# Fitting an antibody to a helical patch on a kinase regulatory chain

A phenylalanine projects from a helix near the start of the target sequence, offering an aromatic ring amid aliphatic and charged side chains. The target is a cAMP-dependent protein kinase regulatory chain from Chlamydiaceae, and the binder is an antibody Fv.

Target: MNLIDRAFLLKKTPIFQSLDMDLLLAVSDKTEVMIFKPESTIFSLGQQGYTLYVIMEGCVKITKSNLSQEIILKSQDCFGEESVFSNKTREYTASATTQVRTLVLNKSQILNIIEECPSVALSFLELYSKQVGLRLPLKYLNQR

Starting design: VH: EVTLKESGPALVKPTQTLTLTCTFSGFSSSLSDMSAGWIRQPPGKALEWLANILDDDRKVYNPSLKNRLTISKDTSKNQVVLTMTNMDPVDTATYYCARTAFGIFSVWGQGTMVTVSS VL: DIQMTQSPSSLSASVGDRVTITCLASEDIRNRIAWYQQKPGKAPKLLIYARYYLESGVPSRFSGSGSGTDYTLTISSLQPEDFATYYCQQTYTYPLTFGGGTKVEIK

The two are predicted to dock like this:
Amino acid sequence: MNLIDRAFLLKKTPIFQSLDMDLLLAVSDKTEVMIFKPESTIFSLGQQGYTLYVIMEGCVKITKSNLSQEIILKSQDCFGEESVFSNKTREYTASATTQVRTLVLNKSQILNIIEECPSVALSFLELYSKQVGLRLPLKYLNQR
Amino acid sequence: EVTLKESGPALVKPTQTLTLTCTFSGFSSSLSDMSAGWIRQPPGKALEWLANILDDDRKVYNPSLKNRLTISKDTSKNQVVLTMTNMDPVDTATYYCARTAFGIFSVWGQGTMVTVSS
Amino acid sequence: DIQMTQSPSSLSASVGDRVTITCLASEDIRNRIAWYQQKPGKAPKLLIYARYYLESGVPSRFSGSGSGTDYTLTISSLQPEDFATYYCQQTYTYPLTFGGGTKVEIK
Repeated sequence: MNLIDRAFLLKKTPIFQSLDMDLLLAVSDKTEVMIFKPESTIFSLGQQGYTLYVIMEGCVKITKSNLSQEIILKSQDCFGEESVFSNKTREYTASATTQVRTLVLNKSQILNIIEECPSVALSFLELYSKQVGLRLPLKYLNQR
Repeated sequence: EVTLKESGPALVKPTQTLTLTCTFSGFSSSLSDMSAGWIRQPPGKALEWLANILDDDRKVYNPSLKNRLTISKDTSKNQVVLTMTNMDPVDTATYYCARTAFGIFSVWGQGTMVTVSS
Repeated sequence: DIQMTQSPSSLSASVGDRVTITCLASEDIRNRIAWYQQKPGKAPKLLIYARYYLESGVPSRFSGSGSGTDYTLTISSLQPEDFATYYCQQTYTYPLTFGGGTKVEIK
């Protein structure tokens, strides 16, 4: 898969879609392709990991003990990024249900991308801030 | 691997309408997720861009030809279609379709020669 | 519209020579240039995009450089298979426009 195709995939991925062509190509130049066989585990809940994944093709199943339903990710979806930006272990299990092709970036490459283009970090913040409702001061959260 | 093949008439009379079809093969994602374009080349001359159809179905035409050109997708057949009205002998050229992103033409068809003469 | 003026229109060189082809844009195109190789009777093939990125499978003897309005394609050591016509194209704004081409002939 050439860099133009990778950049086009990233343009359609919400976290990267605000980047212009020069930045999309620069990010793409740092990516690697990883392929997973059907029914294989990409990573497990509780594992240490420093890689995010963008799905090129195939289906990835997300499972977590507190979810009542399975989540299916497909082409243009991103996963695993939450461990890149925190010191947390993997908060869910990701497994391939079909053959899956992914673009992967490690934490150091992602941090370098953010340093070159801070708007990538703003895109992450926008994605995750939509999940925050009522906020309480930290002193109240720690007492509960 | 994505491949493209042009099809259409080799000979067209002046004033007639040319219809060219570009068929995509080996593409694993839907055609609606791709941009395509048409480029022509008169014998022994430079390349000239005609039209693009973008992944969101926006259509962009060469303004020198815009009233003569129509581009569309048929995703059920993995085809991009170009229609060019009021053909003239100066339009004699090899016509290429190409896969495009960011205005770059990454994969080209083999081309189809169209001759316009009476 | 952005005009792309390509020079020279033709050149002859020996195997092993360094070959330089230039492309002048009528206005700043912000490194948004592509280079194509076309062999006789064949479709163009993308070589370089966004000024200096090599397309997959393109030999490293091909390189691109330049900025603003002035851009260059370089073949560091010309090989027999490099006999072709080369085109630049600005990818910055519509309408997309190509240079006039440079025919490279091997002595």

Numbering runs sequentially along each chain. All structures and outcomes here come from computation, not experiment.

Initially, heavy-chain D55, A101 and F102 gather around that phenylalanine, target F8. Light-chain Y49 and Y53 lie against target L3 and L25, while light-chain R32 pairs with target D20 and D22.

## Mutant 1: light-chain R30F and A50S

This mutant's predicted binding falls far short of the starting design's. Light-chain R30 originally grazes target D22, and light-chain A50 grazes target M21 and L25. The mutant cannot be placed reliably on the target, so no new contacts explain the loss. Removing a positive charge near an aspartate may contribute, as may adding a hydroxyl beside nonpolar residues.

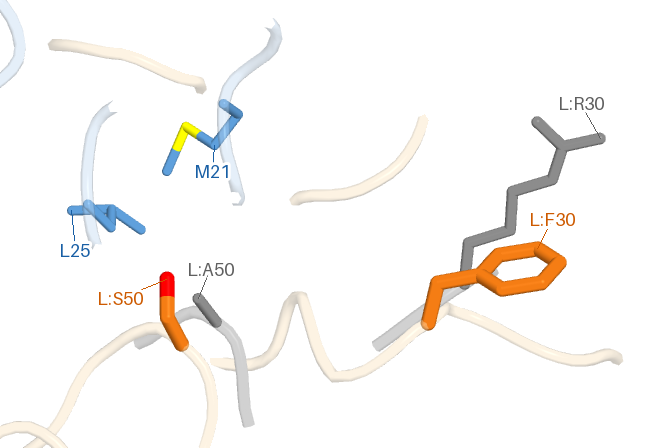
Light-chain R30F and A50S with target M21 and L25, showing old side chains in gray, new ones in orange and target residues in blue. Here and below, any dashes link polar atoms that lie close in one sampled model; the text counts only contacts that most of the models share.

## Mutant 2: heavy-chain S28D and F102L

The prediction for this pair is that binding is sharply down. Heavy-chain F102, in CDR-H3, contacts target A7, F8, K11, M21 and L24, whereas heavy-chain S28 only brushes target E57. No dependable complex emerges. Leucine may cover the patch less fully than the ring, and aspartate may repel target E57.

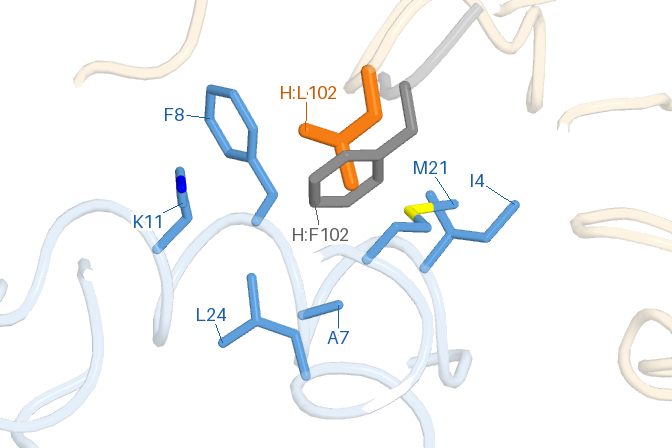
Heavy-chain F102L with target A7, F8, K11, M21 and L24.

## Mutant 3: heavy-chain A101F and G103N

After these mutations, the binder is expected to gain affinity, and both are carried forward. Heavy-chain A101 reaches only target F8, but phenylalanine also reaches target I4, A7 and L25. Its neighbor, heavy-chain F102, gives up target A7 and F8, so the two rings divide the surface. Heavy-chain N103 makes no lasting contact. Greater hydrophobic burial is a plausible explanation, although neither mutation is tested alone.

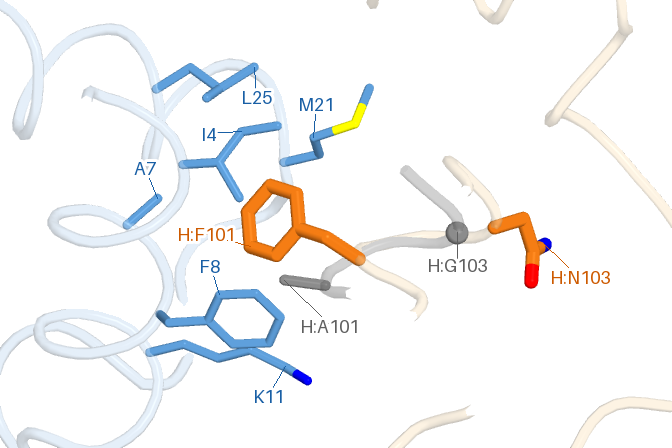
Heavy-chain A101F and G103N with target I4, A7, F8 and L25.

## Mutant 4: heavy-chain D33H and T100F

These mutations greatly lower predicted affinity relative to the best design so far. Heavy-chain D33 rests against target F8 and forms a salt bridge with target K12; histidine keeps only the first contact. Heavy-chain T100 skims target F8, yet the larger phenylalanine finds no steady partner. The lost charge pair may matter, or the added bulk may disturb CDR-H3.

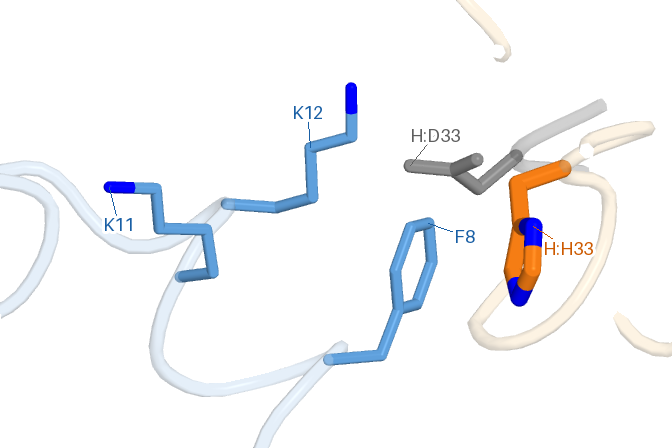
Heavy-chain D33H with target F8, K11 and K12.

## Mutant 5: light-chain Y49R and A50K

With this pair, modelled affinity falls steeply. Light-chain Y49, a framework residue, lies against target I4 and L25, with light-chain A50 near target M21 and L25. The mutant's binding geometry is uncertain, but two positive charges probably suit this nonpolar surface poorly, since burying a charge means stripping away its water.

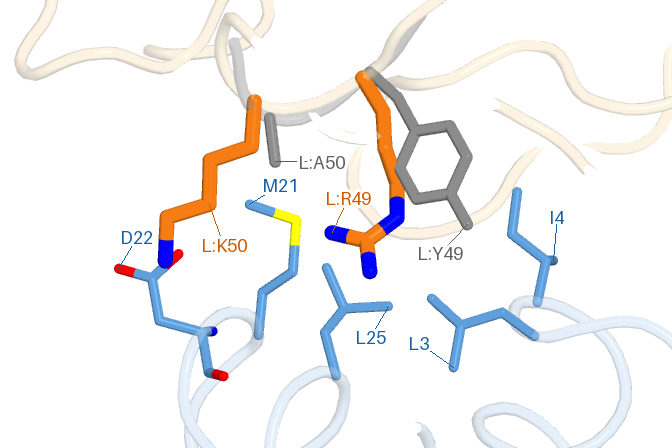
Light-chain Y49R and A50K, overlaid on the earlier design's pose, with target I4, M21 and L25.

## Mutant 6: heavy-chain T100D and F102E

The computed effect is a looser hold on the target. Heavy-chain D100, like the threonine before it, hardly meets target F8. Heavy-chain E102 forms a salt bridge with target K11 and retains target M21, but loses target L24. Heavy-chain F101 also loses target L25. The new charge pair apparently does not repay the combined costs.

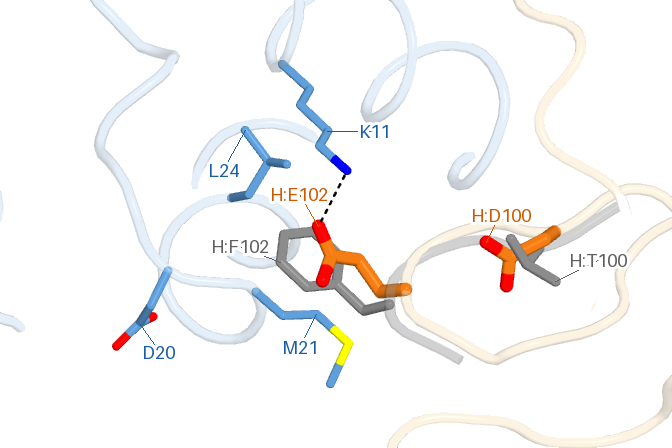
Heavy-chain T100D and F102E with target K11, M21 and L24.

## Mutant 7: light-chain A50F and E55T

In predicted binding, this mutant greatly underperforms the best design so far. Both CDR-L2 residues make only glancing contacts beforehand, A50 with target M21 and L25, and E55 with target N2 and I4. No trustworthy arrangement is found afterward. There may be too little room for a ring, though the loss of the glutamate could also be responsible.

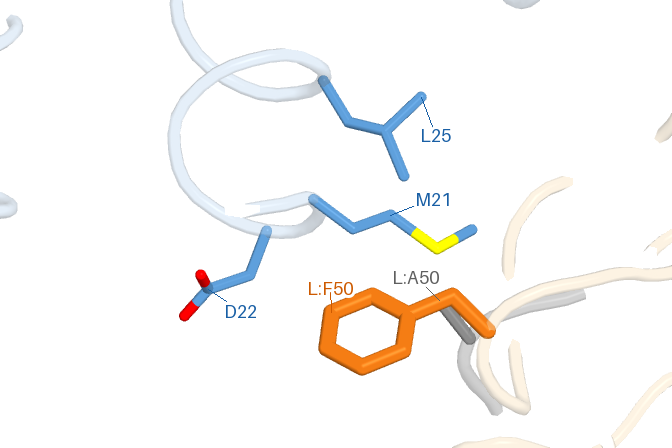
Light-chain A50F with target M21, D22 and L25.

## Mutant 8: heavy-chain D33E and I104M

Here the prediction is that binding is down. Heavy-chain E33 keeps aspartate's charge but loses the salt bridge to target K12 and the contact with target F8. Heavy-chain M104 remains peripheral, much like the isoleucine. One extra methylene may misplace the carboxylate, although the methionine cannot be ruled out.

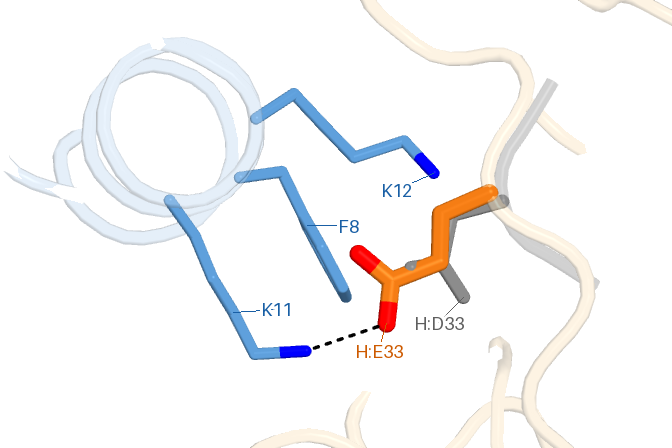
Heavy-chain D33E with target F8, K11 and K12.

## Mutant 9: heavy-chain S106Y and light-chain Y53W

After these mutations, the binder shows a predicted gain in affinity, and both are kept. Light-chain W53 preserves tyrosine's contacts with target L3 and L25 and extends to target D29. Heavy-chain Y106 meets target I4, as serine does. The larger rings probably cover more surface, but their separate contributions are unknown.

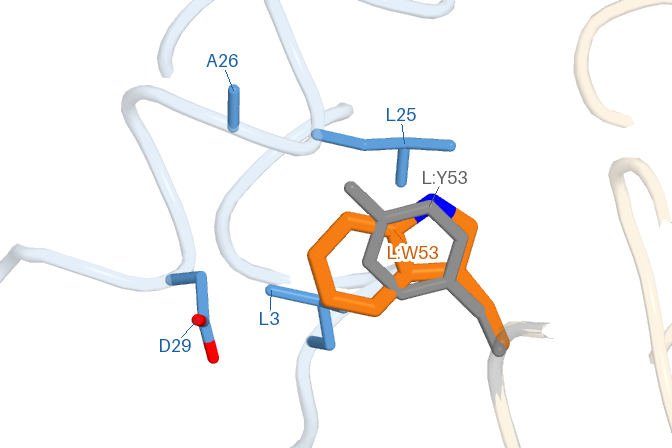
Light-chain Y53W with target L3, L25, A26 and D29.

## Mutant 10: heavy-chain F101S and Y106N

This pair lowers the expected affinity. Heavy-chain S101 retains target F8 but gives up target I4 and A7. Heavy-chain N106 stays against target I4 and adds a hydrogen bond to target D5. Heavy-chain R99 gains a salt bridge to target D5, while heavy-chain D33 loses its bridge to target K12. The polar gains seem unable to replace aromatic packing.

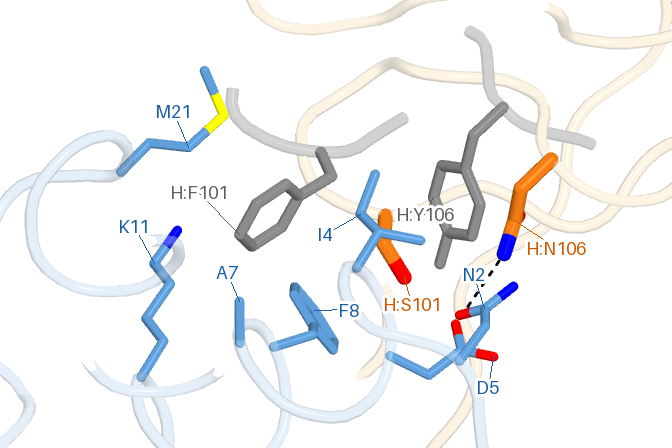
Heavy-chain F101S and Y106N with target I4, D5, A7 and F8.

## Mutant 11: heavy-chain F101I and Y106F

With these mutations, computed affinity falls a long way. Beforehand, heavy-chain F101 spans target I4, A7 and F8, and heavy-chain Y106 meets target I4. The mutant yields no credible complex for comparison. Both replacements are hydrophobic, which suggests that the flat ring at 101, the hydroxyl at 106, or both matter.

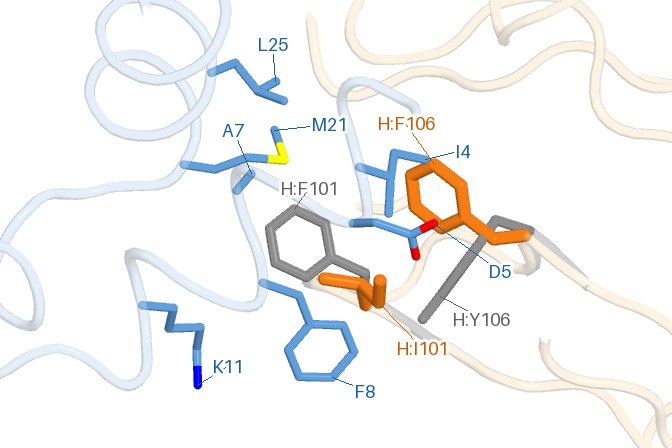
Heavy-chain F101I and Y106F, overlaid on the earlier design's pose, with target I4, D5, A7 and F8.

## Mutant 12: heavy-chain F101L and light-chain Y49R

The modelled effect is a much looser hold. The two original rings share target I4 and between them also cover target A7, F8 and L25. Without them, the binder's placement is unresolved. Light-chain Y49R also occurs in mutant 5, so the arginine is suspect and the leucine cannot be judged separately.

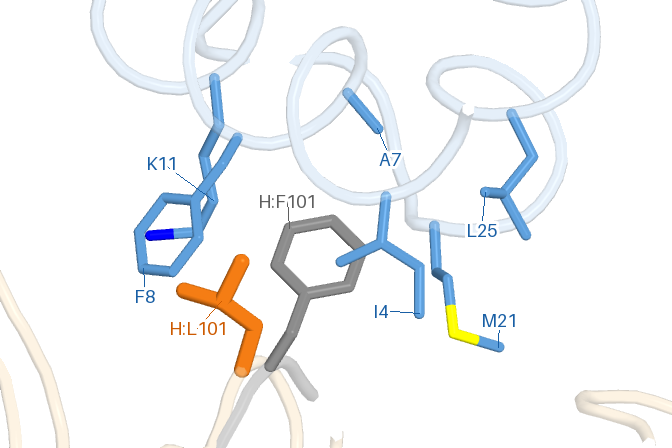
Heavy-chain F101L, overlaid on the earlier design's pose, with target I4, A7 and F8.

## Mutant 13: light-chain W53V

This mutant's predicted binding lags far behind that of the best design so far. Tryptophan spans target L3, L25 and D29, whereas valine scarcely reaches target L3. The single mutation isolates this position, where a short hydrophobic side chain appears unable to bridge the gap.

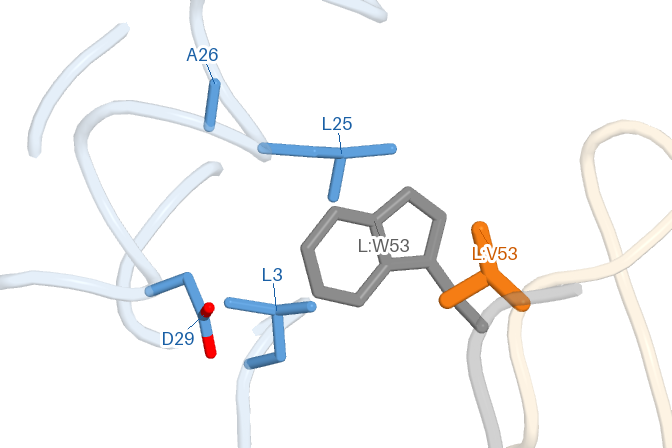
Light-chain W53V with target L3, L25, A26 and D29.

## Mutant 14: heavy-chain S32R and T100S

For this pair, predicted binding is up, and both mutations are retained. Neither new residue touches the target steadily, and of the old pair only the threonine brushes target F8. Elsewhere, heavy-chain M34 and D55 gain contact with target F8, and heavy-chain Y106 forms a hydrogen bond to target D5. Heavy-chain D33 loses target F8 and its salt bridge to target K12, so that bridge seems dispensable. Direct contacts do not explain the gain; the loops may settle differently.

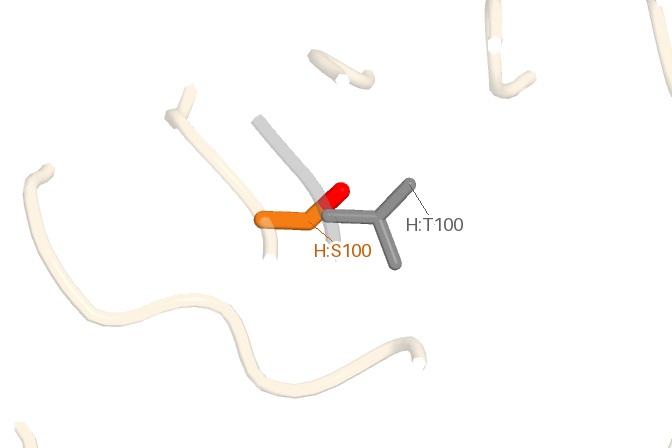
Heavy-chain T100S, with no target residue close enough to be drawn.

## Mutant 15: heavy-chain S30F

After this mutation, the binder is expected to gain affinity over the best design so far, and the change is kept. The CDR-H1 serine forms a hydrogen bond to the backbone of target M56 and a backbone hydrogen bond with target Q76. Phenylalanine trades these for packing against target M1, L9 and M56. Covering this nonpolar cluster is probably worth more than hydrogen bonds that water can also supply.

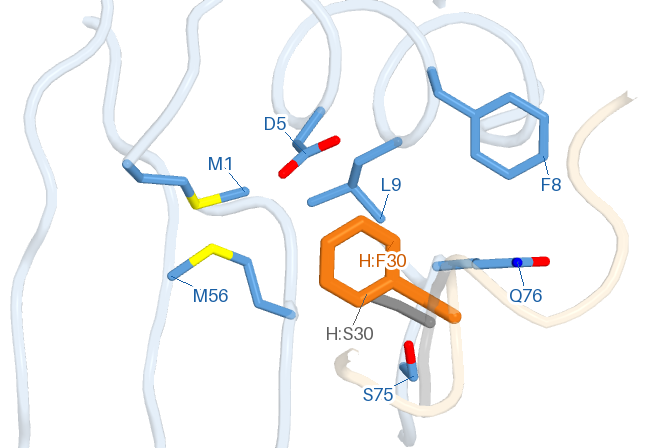
Heavy-chain S30F with target M1, L9, M56 and Q76.

## What the target wants from a binder

Mutant 15 is the best design overall, with predicted binding far better than at the start. It carries heavy-chain S30F, S32R, T100S, A101F, G103N and S106Y, plus light-chain Y53W.

Final design: VH: EVTLKESGPALVKPTQTLTLTCTFSGFSSFLRDMSAGWIRQPPGKALEWLANILDDDRKVYNPSLKNRLTISKDTSKNQVVLTMTNMDPVDTATYYCARSFFNIFYVWGQGTMVTVSS VL: DIQMTQSPSSLSASVGDRVTITCLASEDIRNRIAWYQQKPGKAPKLLIYARYWLESGVPSRFSGSGSGTDYTLTISSLQPEDFATYYCQQTYTYPLTFGGGTKVEIK

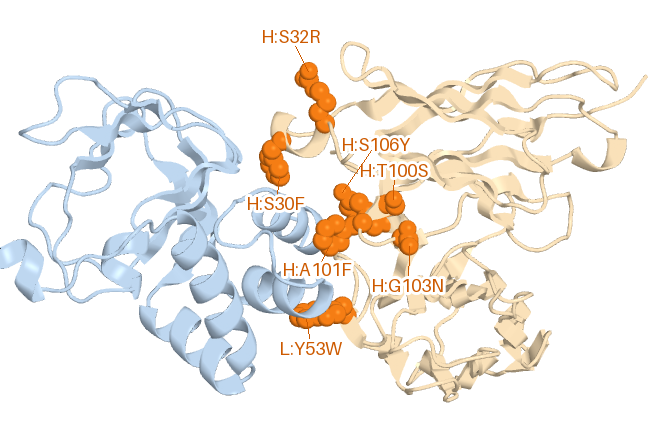
The final complex, with the target in pale blue, the binder in pale orange and side chains that differ from the start as orange spheres.

The predictions favor broad aromatic side chains over the target's nonpolar surface. Heavy-chain F101 covers target I4, A7 and F8; heavy-chain F102 covers target K11, M21 and L24; and heavy-chain F30 covers target M1, L9 and M56. Light-chain Y49 and W53 share target L25, while heavy-chain Y106 combines packing against target I4 with a hydrogen bond to target D5. The evidence is cleanest for heavy-chain F30 and light-chain W53, each tested by a single mutation.

Complementary charges accompany this core, with heavy-chain D55 pairing with target K11 and K12, and light-chain R32 with target D22. The predictions disfavor replacing the central rings with aliphatic, polar or charged side chains, even when a salt bridge or hydrogen bond results. They also favor leaving light-chain A50 as alanine, although every test of that position includes a second mutation.